# Fitting a minibinder to a sulfurtransferase

Let's begin with an isoleucine, an oily side chain on a protein surface crowded with acidic residues. It belongs to our target, a sulfurtransferase from Brevibacillus panacihumi, and facing it is a 91-residue minibinder. Every structure and binding effect here is computed, and none is measured.

Here is the target: MMMDKNTINCQELQKLLEENKDLILLDVRDEEKFLAGTFQANHVKTLNRPYLIMKETQEPVDEPTAQSWKDKPIITFCTSGNKAGKAATLLREHGFHAVSLEGGLTAWKAFESGVEKD

And here is the starting binder: DRLKVLERQINELKKGKVDEDLARYYKQAMRAIIKKAGDEELVEELIRYFDEFLRAYEKKGDLNDPEVRRALNNLVSFLERAYEKLKRRQQ

Predicted complex (target, then binder):
Amino acid sequence: MMMDKNTINCQELQKLLEENKDLILLDVRDEEKFLAGTFQANHVKTLNRPYLIMKETQEPVDEPTAQSWKDKPIITFCTSGNKAGKAATLLREHGFHAVSLEGGLTAWKAFESGVEKD
Amino acid sequence: DRLKVLERQINELKKGKVDEDLARYYKQAMRAIIKKAGDEELVEELIRYFDEFLRAYEKKGDLNDPEVRRALNNLVSFLERAYEKLKRRQQ
Repeated sequence: MMMDKNTINCQELQKLLEENKDLILLDVRDEEKFLAGTFQANHVKTLNRPYLIMKETQEPVDEPTAQSWKDKPIITFCTSGNKAGKAATLLREHGFHAVSLEGGLTAWKAFESGVEKD
Repeated sequence: DRLKVLERQINELKKGKVDEDLARYYKQAMRAIIKKAGDEELVEELIRYFDEFLRAYEKKGDLNDPEVRRALNNLVSFLERAYEKLKRRQQ
């Protein structure tokens, strides 16, 4: 049984990146964590939208940005996945195509490493 | 707590490392917080100070440029005054 399509795992995300899909990586961690280092992919924008701000304002996207994001898949991520799931839900409520990365940066870093054995 | 979010955003701006994309989001988020507090004058001032900063940032492309820094400092000074005004109303 599929639990839902509101999340994406690392293998699925890698496939989207390899297909050169026009998508947005959205780091929903606090600003200091984003500035210290974030998930980067060669052809994909990685932007910061702290979930705490989204939660408190209920405005997940500024109006000018909303137009450019409307038809793009948005992949939310945080360290372990919880806040990213909540952020993606809020984005979907506002009409965006958002899913969250299962296991967050922790899972992605393990998956991305060439030294991690299957 | 919206005021704690506003305070956090002000502190991040003071660090001088908020890029243009996040700064545009900050403008909208801060506008929502101040508008919720019901102070139309502060909203109008927020827009003026933020737009001056964003225009300088867009024109120069460098957050460390003296013109951008001056506009940022003016914005931060305004935001600190606005924060204190809103904080006092909660008490």

That isoleucine is the target's Ile53, and the binder's first two helices both touch it. At each step we compare a variant with the reference, the best design so far.

## Around the target's Ile53

We start on the binder's second helix. Leucine in place of Ile33 is predicted to preserve affinity. Both side chains rest against the target's Thr57, so similar bulk seems to do a similar job. Binder Arg2 loses its hydrogen bond to the backbone of target Glu56 at no evident cost. We keep the starting design.

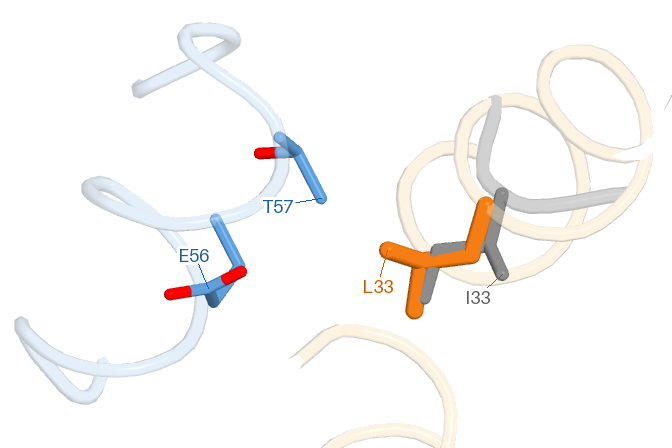
Leucine in place of Ile33 beside target Glu56 and Thr57, with the old side chain gray, the new one orange and target residues blue. Here and below, any dashes link polar atoms that lie close in one sampled model; the text counts only contacts that most of the models share.

Next we model tyrosine in place of Arg8, on the first helix, and it appears to enhance binding. Arginine forms a salt bridge with the target's Asp30. Tyrosine instead lies against Asp30, Leu52 and Ile53 and hydrogen-bonds to the backbone of Glu31, while binder Lys15 gains a salt bridge to target Glu32. Covering the hydrophobic patch is plausibly worth more than the original charge pair. This becomes the reference.

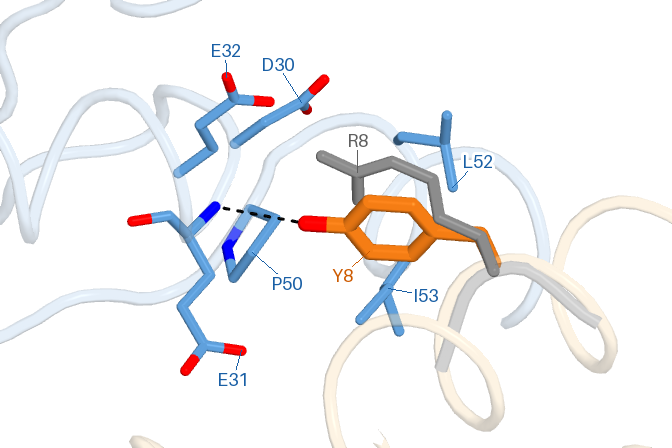
Tyrosine in place of Arg8, with target Asp30, Glu31, Leu52 and Ile53.

According to the prediction, the variant with leucine in place of Lys17 binds no differently from the reference. In the binder's loop, lysine touches the target's Leu35, and leucine touches Glu32 as well. But Lys15 loses its salt bridge, so gain and loss may cancel. The reference stays.

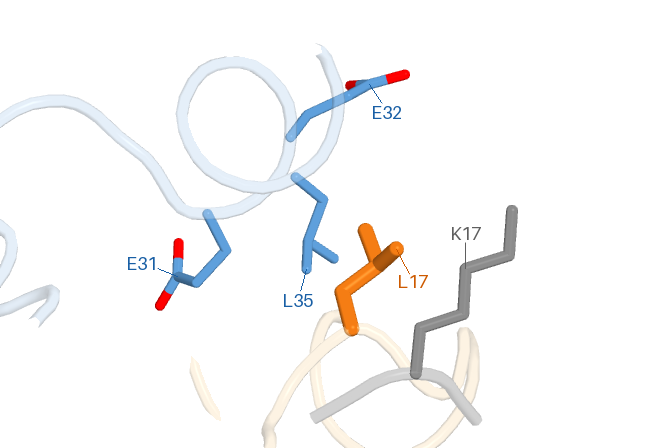
Leucine in place of Lys17, near target Glu32 and Leu35.

Phenylalanine in place of Gln9, on the first helix, is predicted to reduce affinity sharply. Glutamine leans on the target's Ile53, whereas the ring finds no stable contact, and binder Val5 loses Ile53 too. Being hydrophobic is apparently not enough when the shape doesn't fit. We keep glutamine.

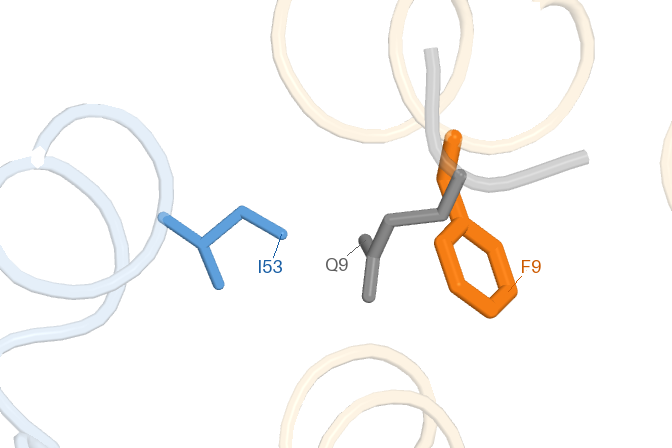
Phenylalanine in place of Gln9, with target Ile53.

## Along the target's acidic loop

Now we model arginine in place of Ala32, on the second helix, and it appears to impair binding severely. Alanine only grazes the target's Glu59. Arginine could in principle pair with that acid, but the variant has no reliable placement on the target. There may be too little room, and alanine stays.

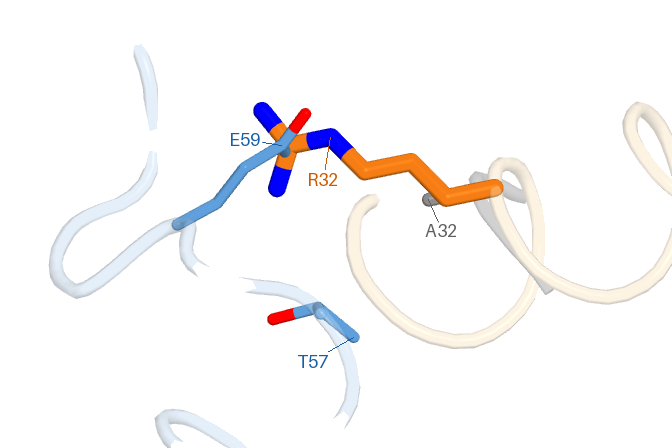
Arginine in place of Ala32, overlaid on the earlier pose, near target Thr57 and Glu59.

The prediction for leucine in place of Lys17 together with phenylalanine in place of Tyr25 is tighter binding than the reference. Leucine again touches the target's Glu32 and Leu35. On the second helix, phenylalanine keeps tyrosine's contacts with target Arg49, Ile53 and Pro60, trades Val61 for Asp62, and gives up a hydrogen bond to the Glu59 backbone. Binder Tyr8 now hydrogen-bonds to the side chain of target Glu31.

Since leucine alone makes no difference, phenylalanine probably matters, although we never see it alone. Perhaps the ring settles better without a hydroxyl to accommodate. Both changes enter the new reference.

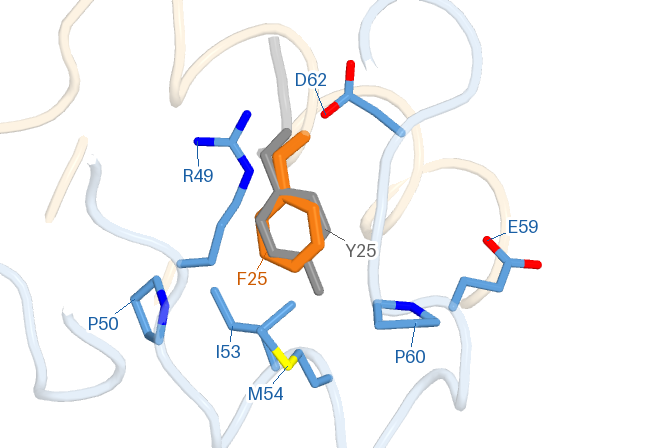
Phenylalanine in place of Tyr25, among target Arg49, Ile53, Pro60 and Asp62.

Tyrosine in place of Arg24, also on the second helix, is expected to lower affinity greatly. Arginine just brushes the target's Asp62 and Pro64, and with tyrosine the docking becomes uncertain. So slight a contact doesn't explain the loss, though positive charge may help near these acids. We keep arginine.

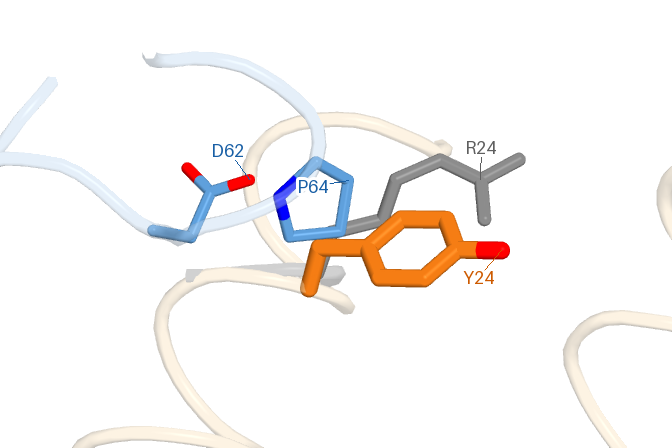
Tyrosine in place of Arg24, overlaid on the earlier pose, near target Asp62 and Pro64.

We then model isoleucine in place of both Arg24 and Arg31, and binding appears much weaker. Arg31, further along that helix, only skims the target's Glu63. The variant has no dependable pose. Removing positive charge opposite an acidic stretch could be responsible, but we can't separate the changes, and neither is kept.

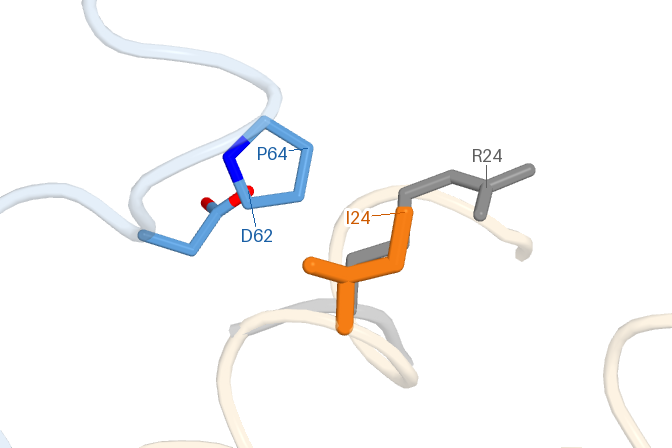
Isoleucine in place of Arg24, overlaid on the earlier pose, near target Asp62 and Pro64.

## The rim, from the target's Arg49 to Glu56

By the prediction, the variant with phenylalanine in place of Asp21 and lysine in place of Arg31 binds far worse than the reference. Asp21, early in the second helix, touches the target's Leu47 and forms a salt bridge with Arg49. Phenylalanine cannot make that bridge, while lysine retains its position's charge. That casts suspicion on the ring, but with the complex unresolved we can only guess. We discard the pair.

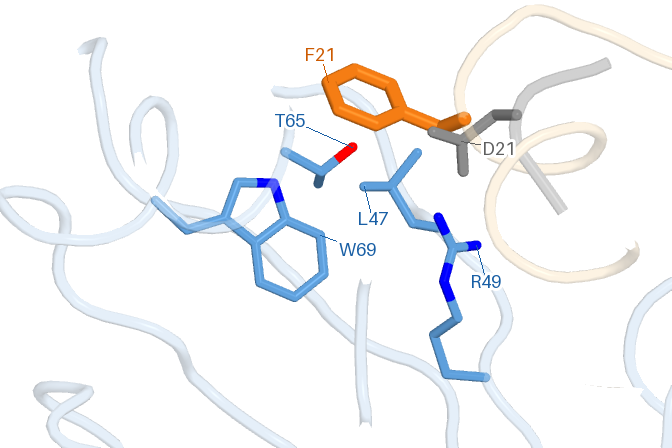
Phenylalanine in place of Asp21, near target Leu47 and Arg49.

Serine in place of Asp1 with glutamine in place of Arg31 is predicted to cut affinity steeply. At the binder's tip, Asp1 hydrogen-bonds to the target's Glu56 through its own backbone, which serine could also do. Yet no trustworthy pose emerges. The contacts don't explain this, and the reference stands.

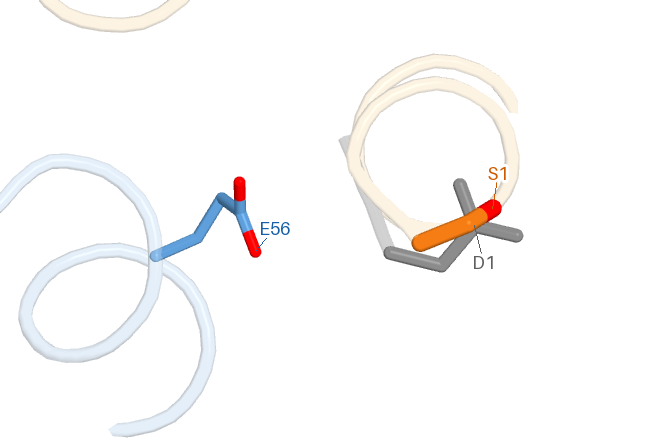
Serine in place of Asp1, overlaid on the earlier pose, beside target Glu56.

## Beside the target's Glu31

Here we model isoleucine in place of Tyr8, and it appears to damage binding badly. Tyrosine spans the target's Glu31, Leu52 and Ile53 and hydrogen-bonds to Glu31. Isoleucine scarcely reaches Leu52, and binder Leu22 loses touch with Glu31. The position seems to need both reach and a polar tip, so tyrosine stays.

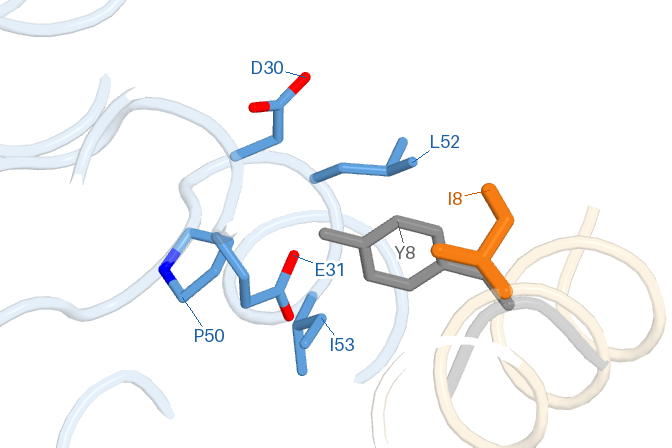
Isoleucine in place of Tyr8, with target Glu31, Leu52 and Ile53.

The prediction has the variant with tryptophan in place of Tyr26, on the second helix, binding much worse than the reference. Both rings sit against the target's Glu31 and Ile53, but only tyrosine hydrogen-bonds to Glu31. Binder Tyr8 also shifts from that glutamate's side chain to its backbone. The acid thus loses its tyrosine partners, a likely reason for the drop. We keep Tyr26.

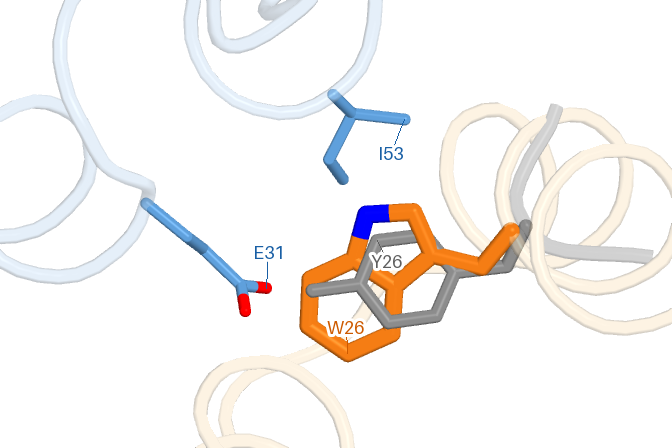
Tryptophan in place of Tyr26, beside target Glu31 and Ile53.

## Across the face, from the target's Leu47 to Glu63

Tyrosine in place of Asp21 with phenylalanine in place of Ala29 is predicted to reduce affinity heavily. Aspartate's bridge to the target's Arg49 is no longer possible, and a large ring replaces an alanine lying just off target Ile53 and Thr57. Lost charge or crowding could each explain why the binder has no clear placement. We keep neither change.

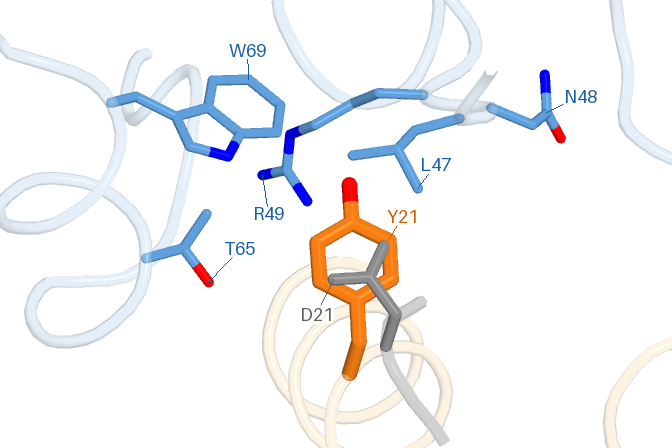
Tyrosine in place of Asp21, near target Leu47 and Arg49.

When we model leucine in place of Phe25 with isoleucine in place of Arg31, binding appears to suffer greatly. Leucine may be too small to span the target's Arg49, Ile53 and Pro60 as the ring does. But the pose is uncertain and the arginine near target Glu63 is gone too, so the cause stays open. The reference holds.

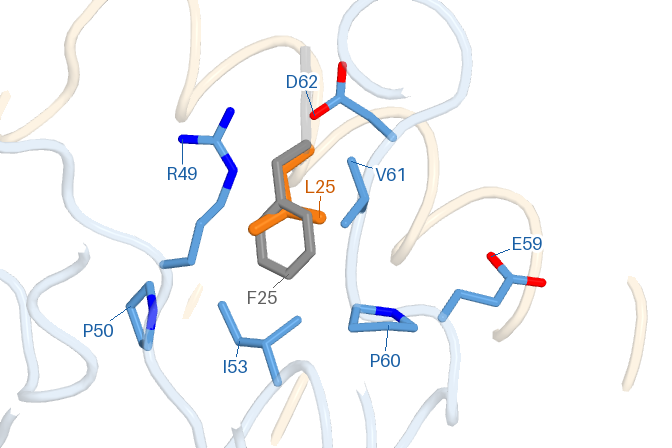
Leucine in place of Phe25, overlaid on the earlier pose, among target Arg49, Ile53 and Pro60.

According to the prediction, the variant with lysine in place of Asp21 and arginine in place of Gln28 binds far more weakly. Lysine brings a like charge toward the target's Arg49. Glutamine, on the same helix, hydrogen-bonds to target Glu59 and the backbones of Val61 and Glu63, a fit that arginine may not reproduce. No convincing complex forms, and we set both aside.

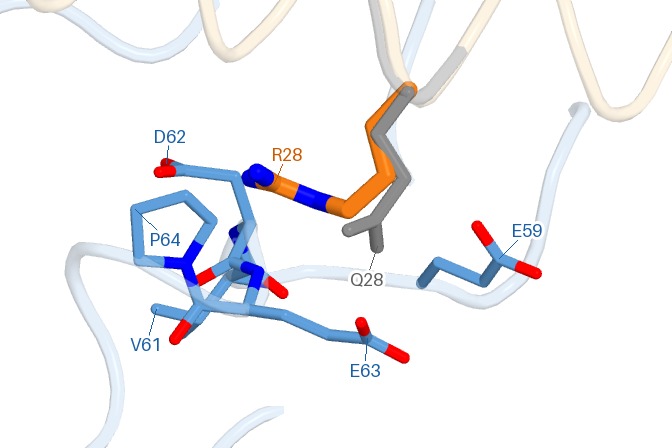
Arginine in place of Gln28, overlaid on the earlier pose, near target Glu59, Val61 and Glu63.

Tyrosine in place of Val5 with lysine in place of Ala32 is expected to weaken affinity drastically. Valine, on the first helix, nestles against the target's Leu52, Ile53 and Glu56, and alanine lies near Glu59. Either larger side chain might crowd the interface, though without a reliable pose we can't tell. Both small residues stay.

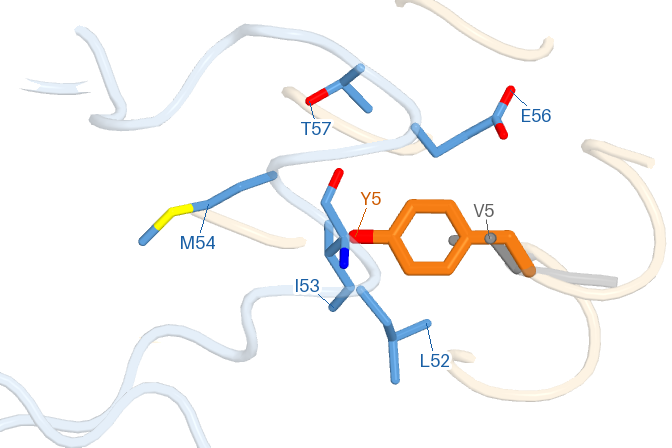
Tyrosine in place of Val5, overlaid on the earlier pose, near target Leu52, Ile53 and Glu56.

We model arginine in place of Tyr8 with tryptophan in place of Phe25, and binding appears strongly impaired. Arginine forms salt bridges with the target's Asp30 and Glu31 but leaves Leu52 and Ile53. Tryptophan adds contacts with target Pro50, Met54 and Val61 and a hydrogen bond to the Glu59 backbone, while binder Leu22 and Tyr26 stop packing against Glu31. The earlier comparison at position 8 suggests arginine bears some of the cost, so tryptophan's own effect is unknown. We keep the reference.

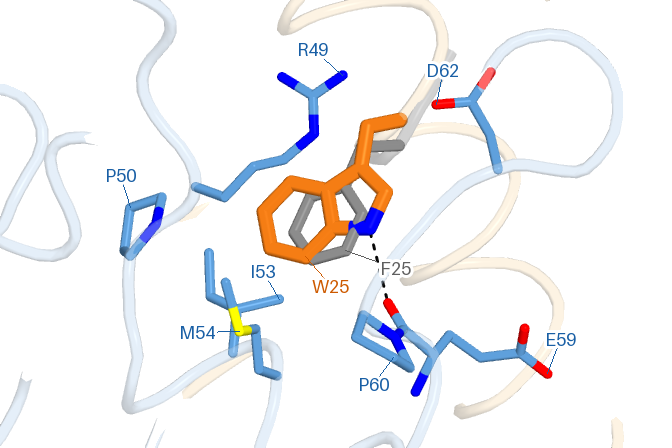
Tryptophan in place of Phe25, among target Arg49, Pro50, Ile53, Met54 and Pro60.

## The interface as a whole

The best design carries Tyr8, Leu17 and Phe25. It has a confidently modeled interface and is predicted to bind better than the start.

Its sequence is: DRLKVLEYQINELKKGLVDEDLARFYKQAMRAIIKKAGDEELVEELIRYFDEFLRAYEKKGDLNDPEVRRALNNLVSFLERAYEKLKRRQQ

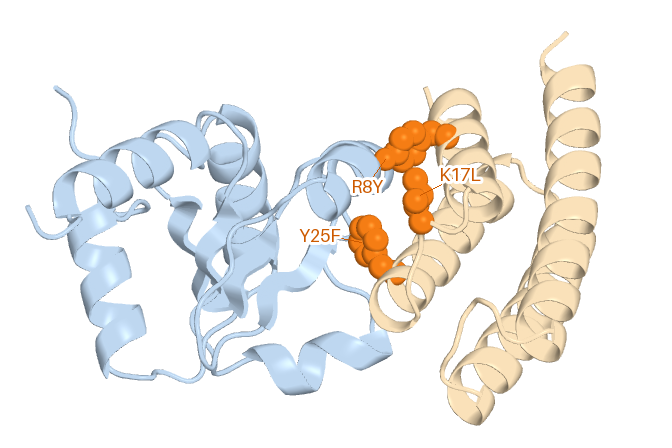
The final complex, with the target pale blue, the binder pale orange and the side chains that differ from the start as orange spheres.

So what does this target want? The predictions favor covering its Ile53 with aromatic rings: tyrosines at binder positions 8 and 26, which also hydrogen-bond to target Glu31, and phenylalanine at 25, against Arg49 and Pro60. Leucine at 17 accompanies them, with no predicted gain alone. Binder Gln9 is best left beside Ile53, and Arg24 and Ala32 facing the acidic loop.

More tentatively, since they change only in pairs, the predictions favor keeping the binder's compact Val5 and Ala29, Asp21 opposite target Arg49, Gln28 for its hydrogen bonds, and Arg31 near target Glu63. They argue against adding bulk in close quarters, and against trading away a ring that covers the hydrophobic patch and also satisfies the acid beside it.